The target is the YjcQ protein from Bacillales: MKEINRKKLIYSILKEIEKGNEPKREDYGLEFEQWGELAELIRDCGFVRNLGVMYANDVVYIVSFSSAKITIQGLDYLEENSVFARTYKGLKEVRDWLK

The starting design is an 80-residue minibinder: NEEEKERKKEMARKIVKALLGNAPNGDPEKLLRKTKKVENGKELREFLKEQFPNFDSAIDKFEDSVLQEALNTFKKIANQ

Backbone model:
Amino acid sequence: MKEINRKKLIYSILKEIEKGNEPKREDYGLEFEQWGELAELIRDCGFVRNLGVMYANDVVYIVSFSSAKITIQGLDYLEENSVFARTYKGLKEVRDWLK
Amino acid sequence: NEEEKERKKEMARKIVKALLGNAPNGDPEKLLRKTKKVENGKELREFLKEQFPNFDSAIDKFEDSVLQEALNTFKKIANQ
């Protein structure tokens, strides 16, 4: 996954959490391991609190955002990366179009 | 088809590994013993939501057929 696409996906996930929504793997068309990689990064960066992860070997395979709350660090990420606001709308629209 | 069946079995094995590695109170043997009483994938779903209360949404997204394979895997391990 290219670095710029990863940043755009993180923006979208955090924006959903800020809105009080639960981001879900299938909304982004990602495999379990790709979703787990993003969740692990979000947790390690401190962007959300109460993020649930479970490892299958050394890879996060099961993820729960159901209790996730955005942190100050996550809000700072959204502000610093507000350029992705258009990508957030586009990614969501493309996802809905493919449904 | 055979490819889809094998994919579901692989998913089930990864699910079971993840759940055992995160067993409540760090006790995978207790979790295994409790699965012996579970009858099918639909019962497994409800059992897992009870055992892993912060993961209800994630557990609900697994297909019944995948959970049936996960139950088969749990019981296989429990009988070893």

The site centres on the target's strands, which present M54, Y61 and I62, with F32 and the charged R25, E26 and E33 on neighbouring helices. The binder meets it with helices 1 and 4 and nearby loops. Nothing here has been measured: every structure and outcome is a prediction. Each round mutates the best binder so far, called the template.

## Round 1: N22F

What does N22F do in helix 1? The variant is far less likely to bind, by the model. N22 rests against target M54, and with phenylalanine the binder has no reliable placement. Although methionine often suits aromatic partners, the ring may be too bulky here.

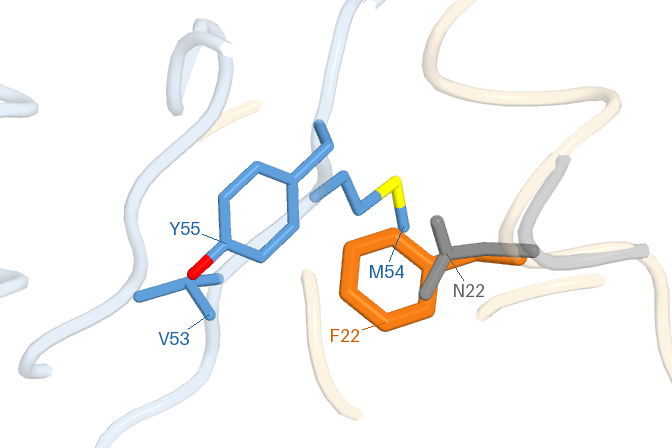
N22F laid onto the template's pose near target V53, M54 and Y55, with the old side chain gray, the new one orange and target residues blue. Here and below, any dashes link polar atoms that lie close in one sampled model; the text counts only contacts that most of the models share.

## Round 2: F55H

Can one ring replace another, as in F55H? The modelled interface deteriorates sharply. From a binder loop, F55 covers target G52, M54, I62 and S64. Histidine leaves the docking uncertain, probably because a smaller, more polar ring suits this largely hydrophobic patch poorly.

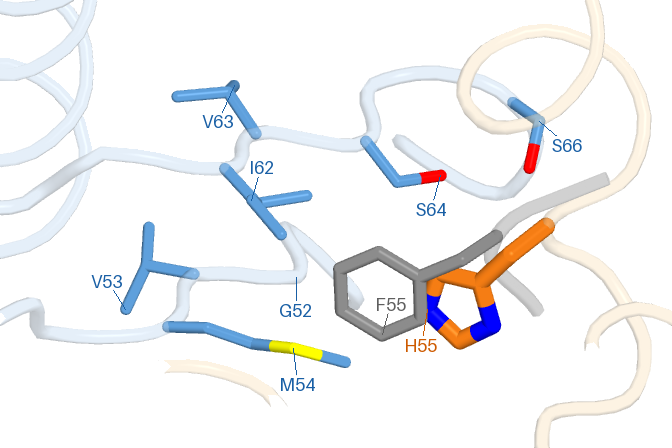
F55H overlaid on the template's pose, with target G52, M54, I62 and S64.

## Round 3: K14I

How does K14I fare in helix 1? It underperforms in silico. K14 forms a salt bridge with target E33 and leans on target Y61. Isoleucine still touches Y61 but cannot pair with E33, and binder I15 loses its own Y61 contact. Either loss could contribute.

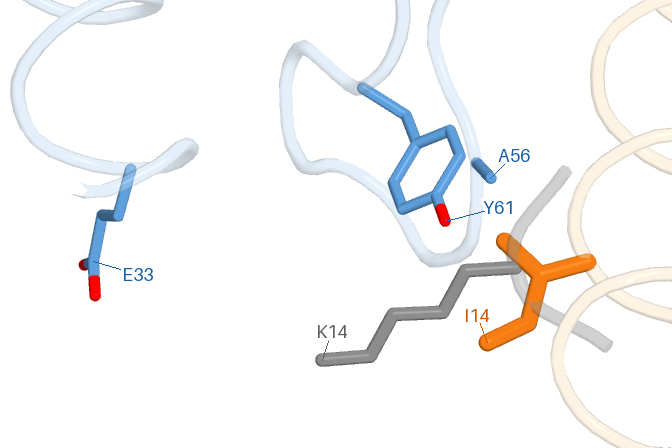
K14I beside target E33, A56 and Y61.

## Round 4: M11F

What about M11F, a turn earlier? It comes out behind in the prediction. M11 lies against target F32, but no dependable pose emerges with phenylalanine. A rigid ring may be unable to follow the surface as flexible methionine does.

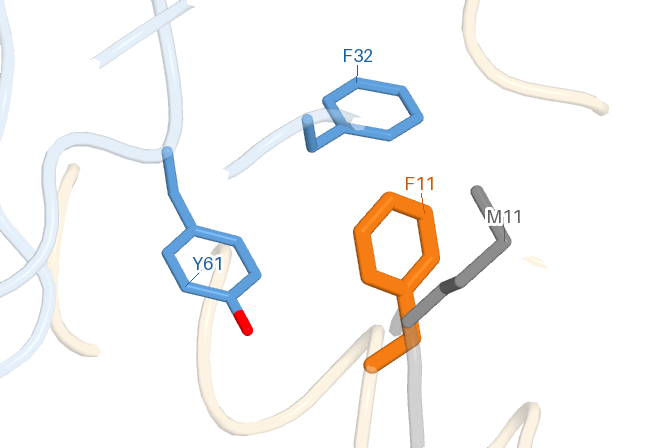
M11F with target F32 and Y61.

## Round 5: F62L

Does F62L suit the loop after helix 4? It is predicted to destabilize the complex severely. Binder F62 spans target F32 and I62, while the leucine variant cannot be placed with confidence. Hydrophobicity alone appears insufficient.

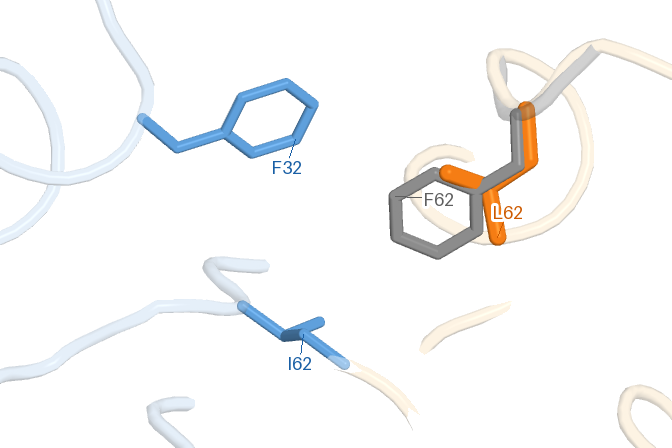
F62L set onto the template's pose, near target F32 and I62.

## Round 6: K17N

What follows from K17N in helix 1? The design falls far behind in the prediction. K17 runs along target A56 and N57 and hydrogen bonds to the latter. The variant's pose is unresolved; asparagine can form hydrogen bonds too, but may lack the reach.

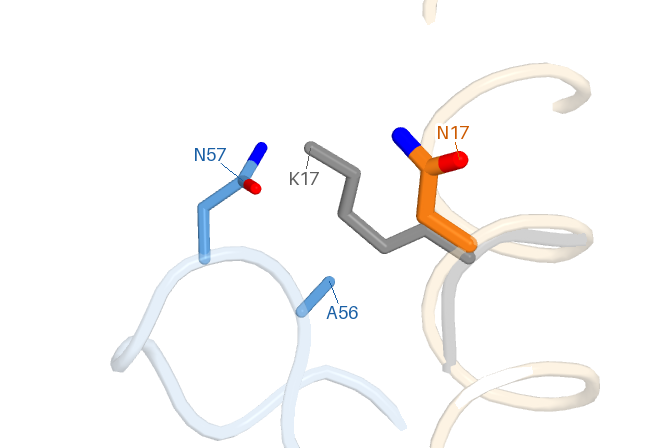
K17N next to target A56 and N57.

## Round 7: M11K

Would M11K work in the same helix? By the model, it is less likely to bind. Lysine is flexible like methionine, yet gives no settled complex. A charge is plausibly unwelcome where M11 meets the ring of target F32.

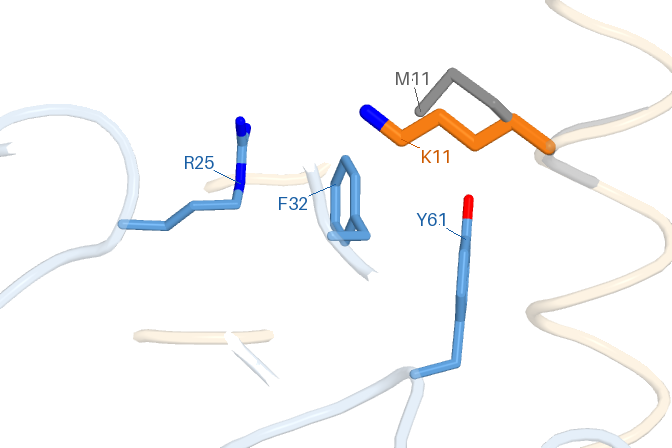
M11K superimposed on the template's pose, with target R25, F32 and Y61.

## Round 8: K76E

Does K76E, a charge reversal in helix 5, matter? It outperforms the template in silico and is carried forward. Neither residue keeps a consistent contact with the target, so contacts do not explain the gain. An effect on the binder's overall charge or fold is possible.

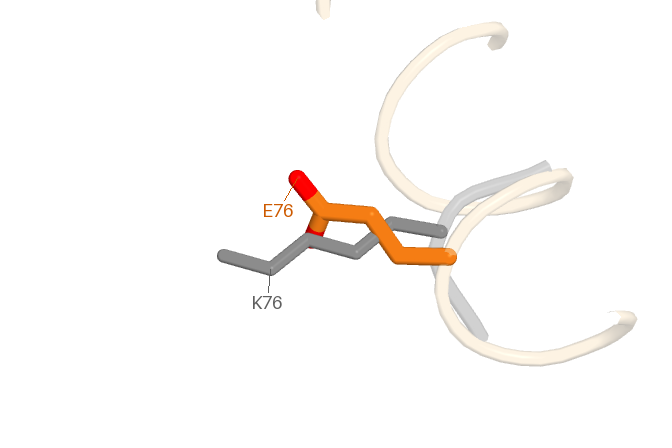
K76E, with no target residue near enough to draw.

## Round 9: A58R

With K76E in place, what does A58R do in helix 4? The modelled interface deteriorates greatly. A58 only grazes target I62 and V63, and arginine yields no trustworthy pose. The alanine probably occupies a space too tight for a long, charged side chain.

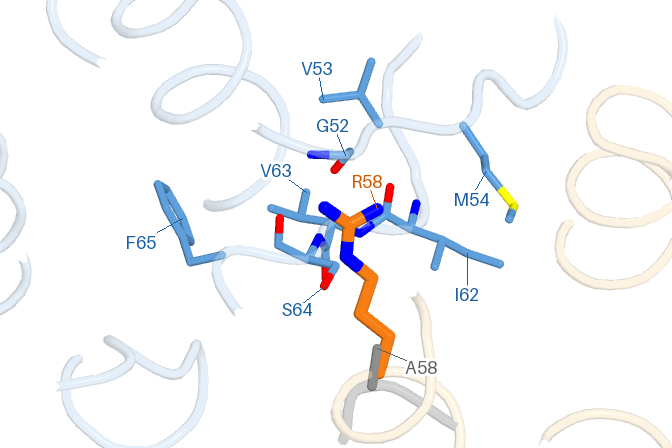
A58R laid onto the template's pose among target M54, I62, V63 and S64.

## Round 10: N22L

How does helix 1 take N22L? The variant underperforms badly in silico. Asparagine's contact with target M54 again gives way to uncertain docking. Leucine is much closer to asparagine in size than phenylalanine is, so bulk alone seems an incomplete explanation. Asparagine's polarity or backbone preferences may matter.

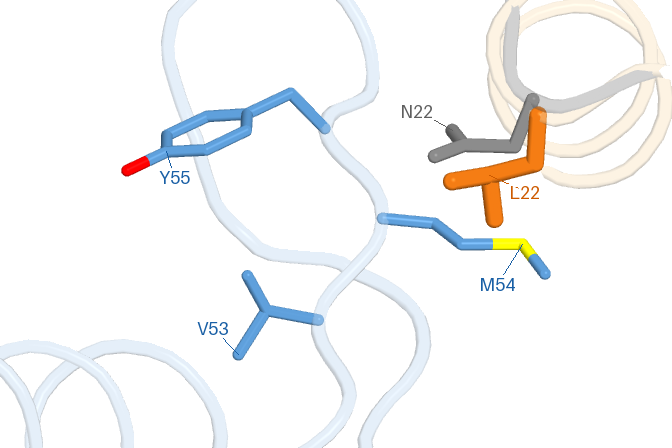
N22L overlaid on the template's pose beside target V53, M54 and Y55.

## Round 11: F62M

Is a flexible chain, through F62M, an option in this loop? The model rates it much less likely to bind. Like leucine, methionine offers no convincing replacement for the packing against target F32 and I62, and the pose is unclear. Together, the two variants suggest a need for the broad aromatic ring.

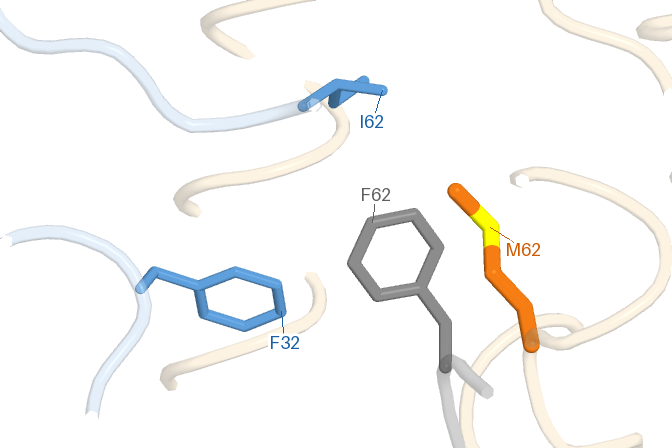
F62M with target F32 and I62.

## Round 12: N54E

What happens with N54E, in the loop before helix 4? It is predicted to destabilize the complex strongly. Binder N54 is tied to target S64 and S66 by backbone hydrogen bonds, whereas the glutamate variant finds no reliable position. Asparagine adopts turn shapes that most residues disfavor, so it may hold this loop in register.

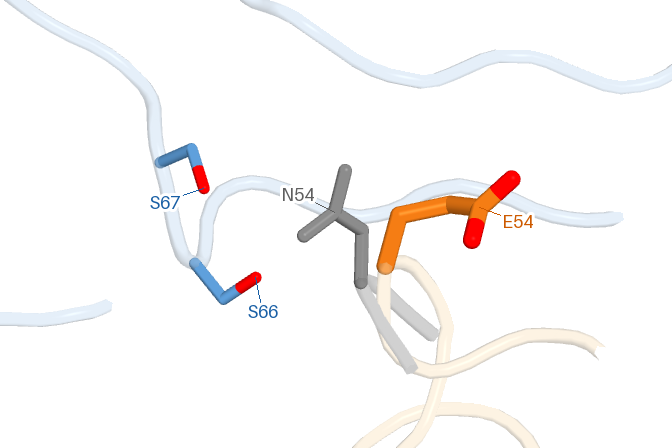
N54E placed on the template's pose near target S66 and S67.

## Round 13: D56A

And D56A, which removes a charge from helix 4? It comes out ahead in the prediction and joins K76E in the template. Neither side chain engages the target steadily, and binder K17 even loses its packing against target A56. The contacts leave the result unexplained, though alanine's preference for helices might help.

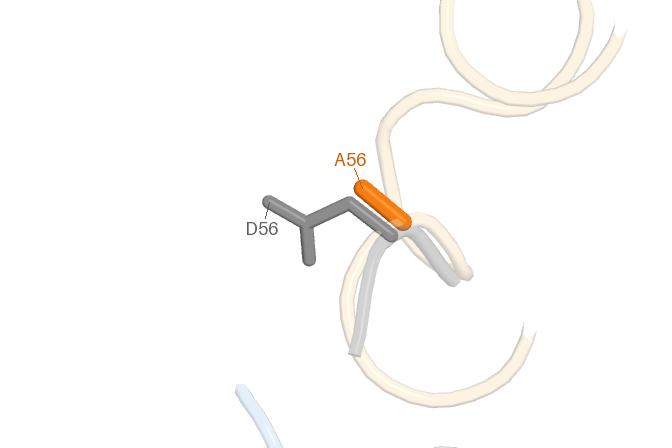
D56A, with no target residue within drawing distance.

## Round 14: K14M

Can helix 1 accommodate K14M? The variant lands far behind in the prediction. In this template, K14 pairs with target E33 and lies along target A56 and Y61. Methionine has a similar shape but no charge, and the pose becomes uncertain. Alongside K14I, this points to the salt bridge as important.

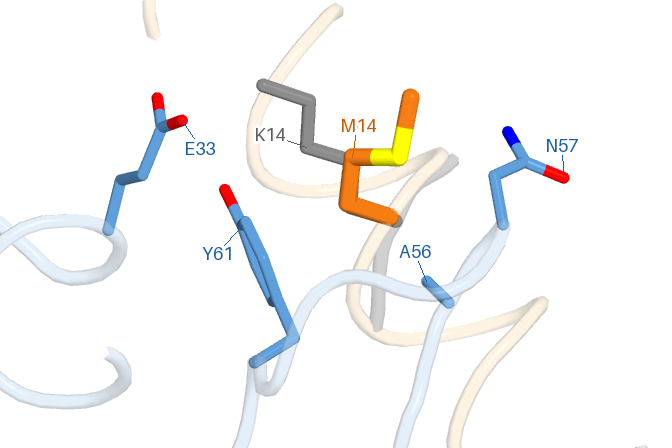
K14M near target E33, A56, N57 and Y61.

## Round 15: M11L

What comes of the conservative swap M11L? It underperforms in silico by a wide margin. Leucine keeps methionine's contact with target F32 and adds target Y61, but binder I15 loses its hold on Y61. The branched side chain may disturb neighbouring packing, although the contacts hardly account for so large a drop.

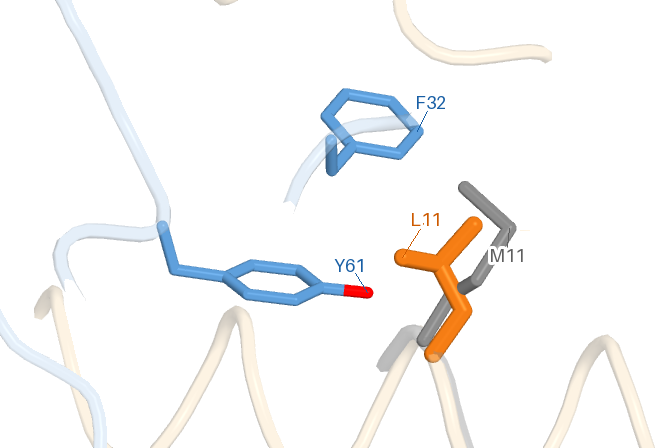
M11L beside target F32 and Y61.

## Round 16: K61E

How does K61E, a charge reversal in helix 4, play out? The modelled interface improves greatly, and the mutation is kept. Binder K61 forms a salt bridge with target E26 but sits near the positive target K24. Glutamate instead pairs with target R25, hydrogen bonds to the backbone of R25 and E26, and nestles against K24, R25, E26 and F32. Binder F62 also gains contact with target Y61. These additions apparently outweigh having the negative E26 close by.

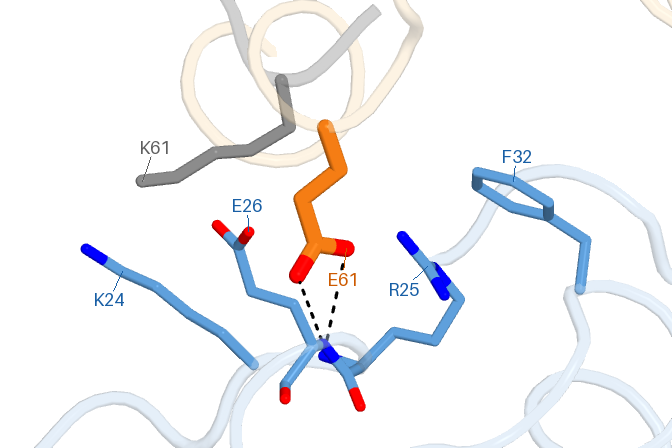
K61E among target K24, R25, E26 and F32.

## What the target wants

The best design is K76E+D56A+K61E, which far outperforms the start in silico and has a confidently predicted interface: NEEEKERKKEMARKIVKALLGNAPNGDPEKLLRKTKKVENGKELREFLKEQFPNFASAIDEFEDSVLQEALNTFKEIANQ

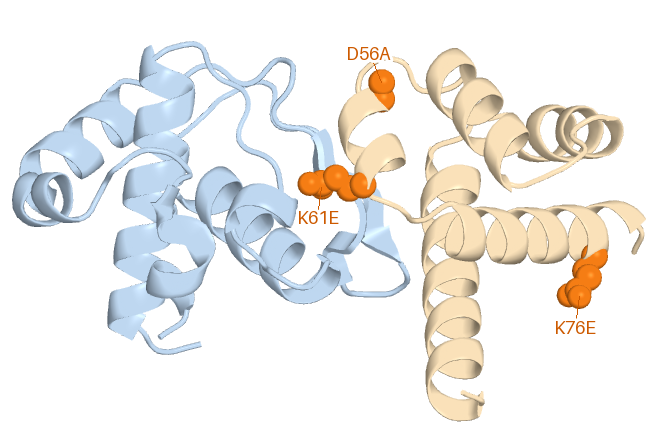
The final complex, with the target pale blue, the binder pale orange and side chains that differ from the start as orange spheres.

The predictions favor a hydrophobic centre built on two binder phenylalanines: F55 over target M54 and I62, and F62 against target F32, Y61 and I62. Binder position 11 does best with methionine, ahead of the aromatic, branched and charged alternatives tried. Binder I15, A18, L19 and F52 add packing, though no round tests them.

Around that centre, the model prefers specific polar partners: binder K14 for target E33, the long binder K17 for target N57, and binder E61 for target R25 and the adjoining backbone. It also favors asparagine at binder positions 22 and 54 and the small alanine at 58. Binder A56 and E76 help in the prediction without steady target contacts.

The changes to avoid, by these predictions, are replacing either central phenylalanine, removing the charge at binder position 14, swapping the long lysine at 17 for a short side chain, making 22 hydrophobic, and putting long, charged residues at 54 or 58.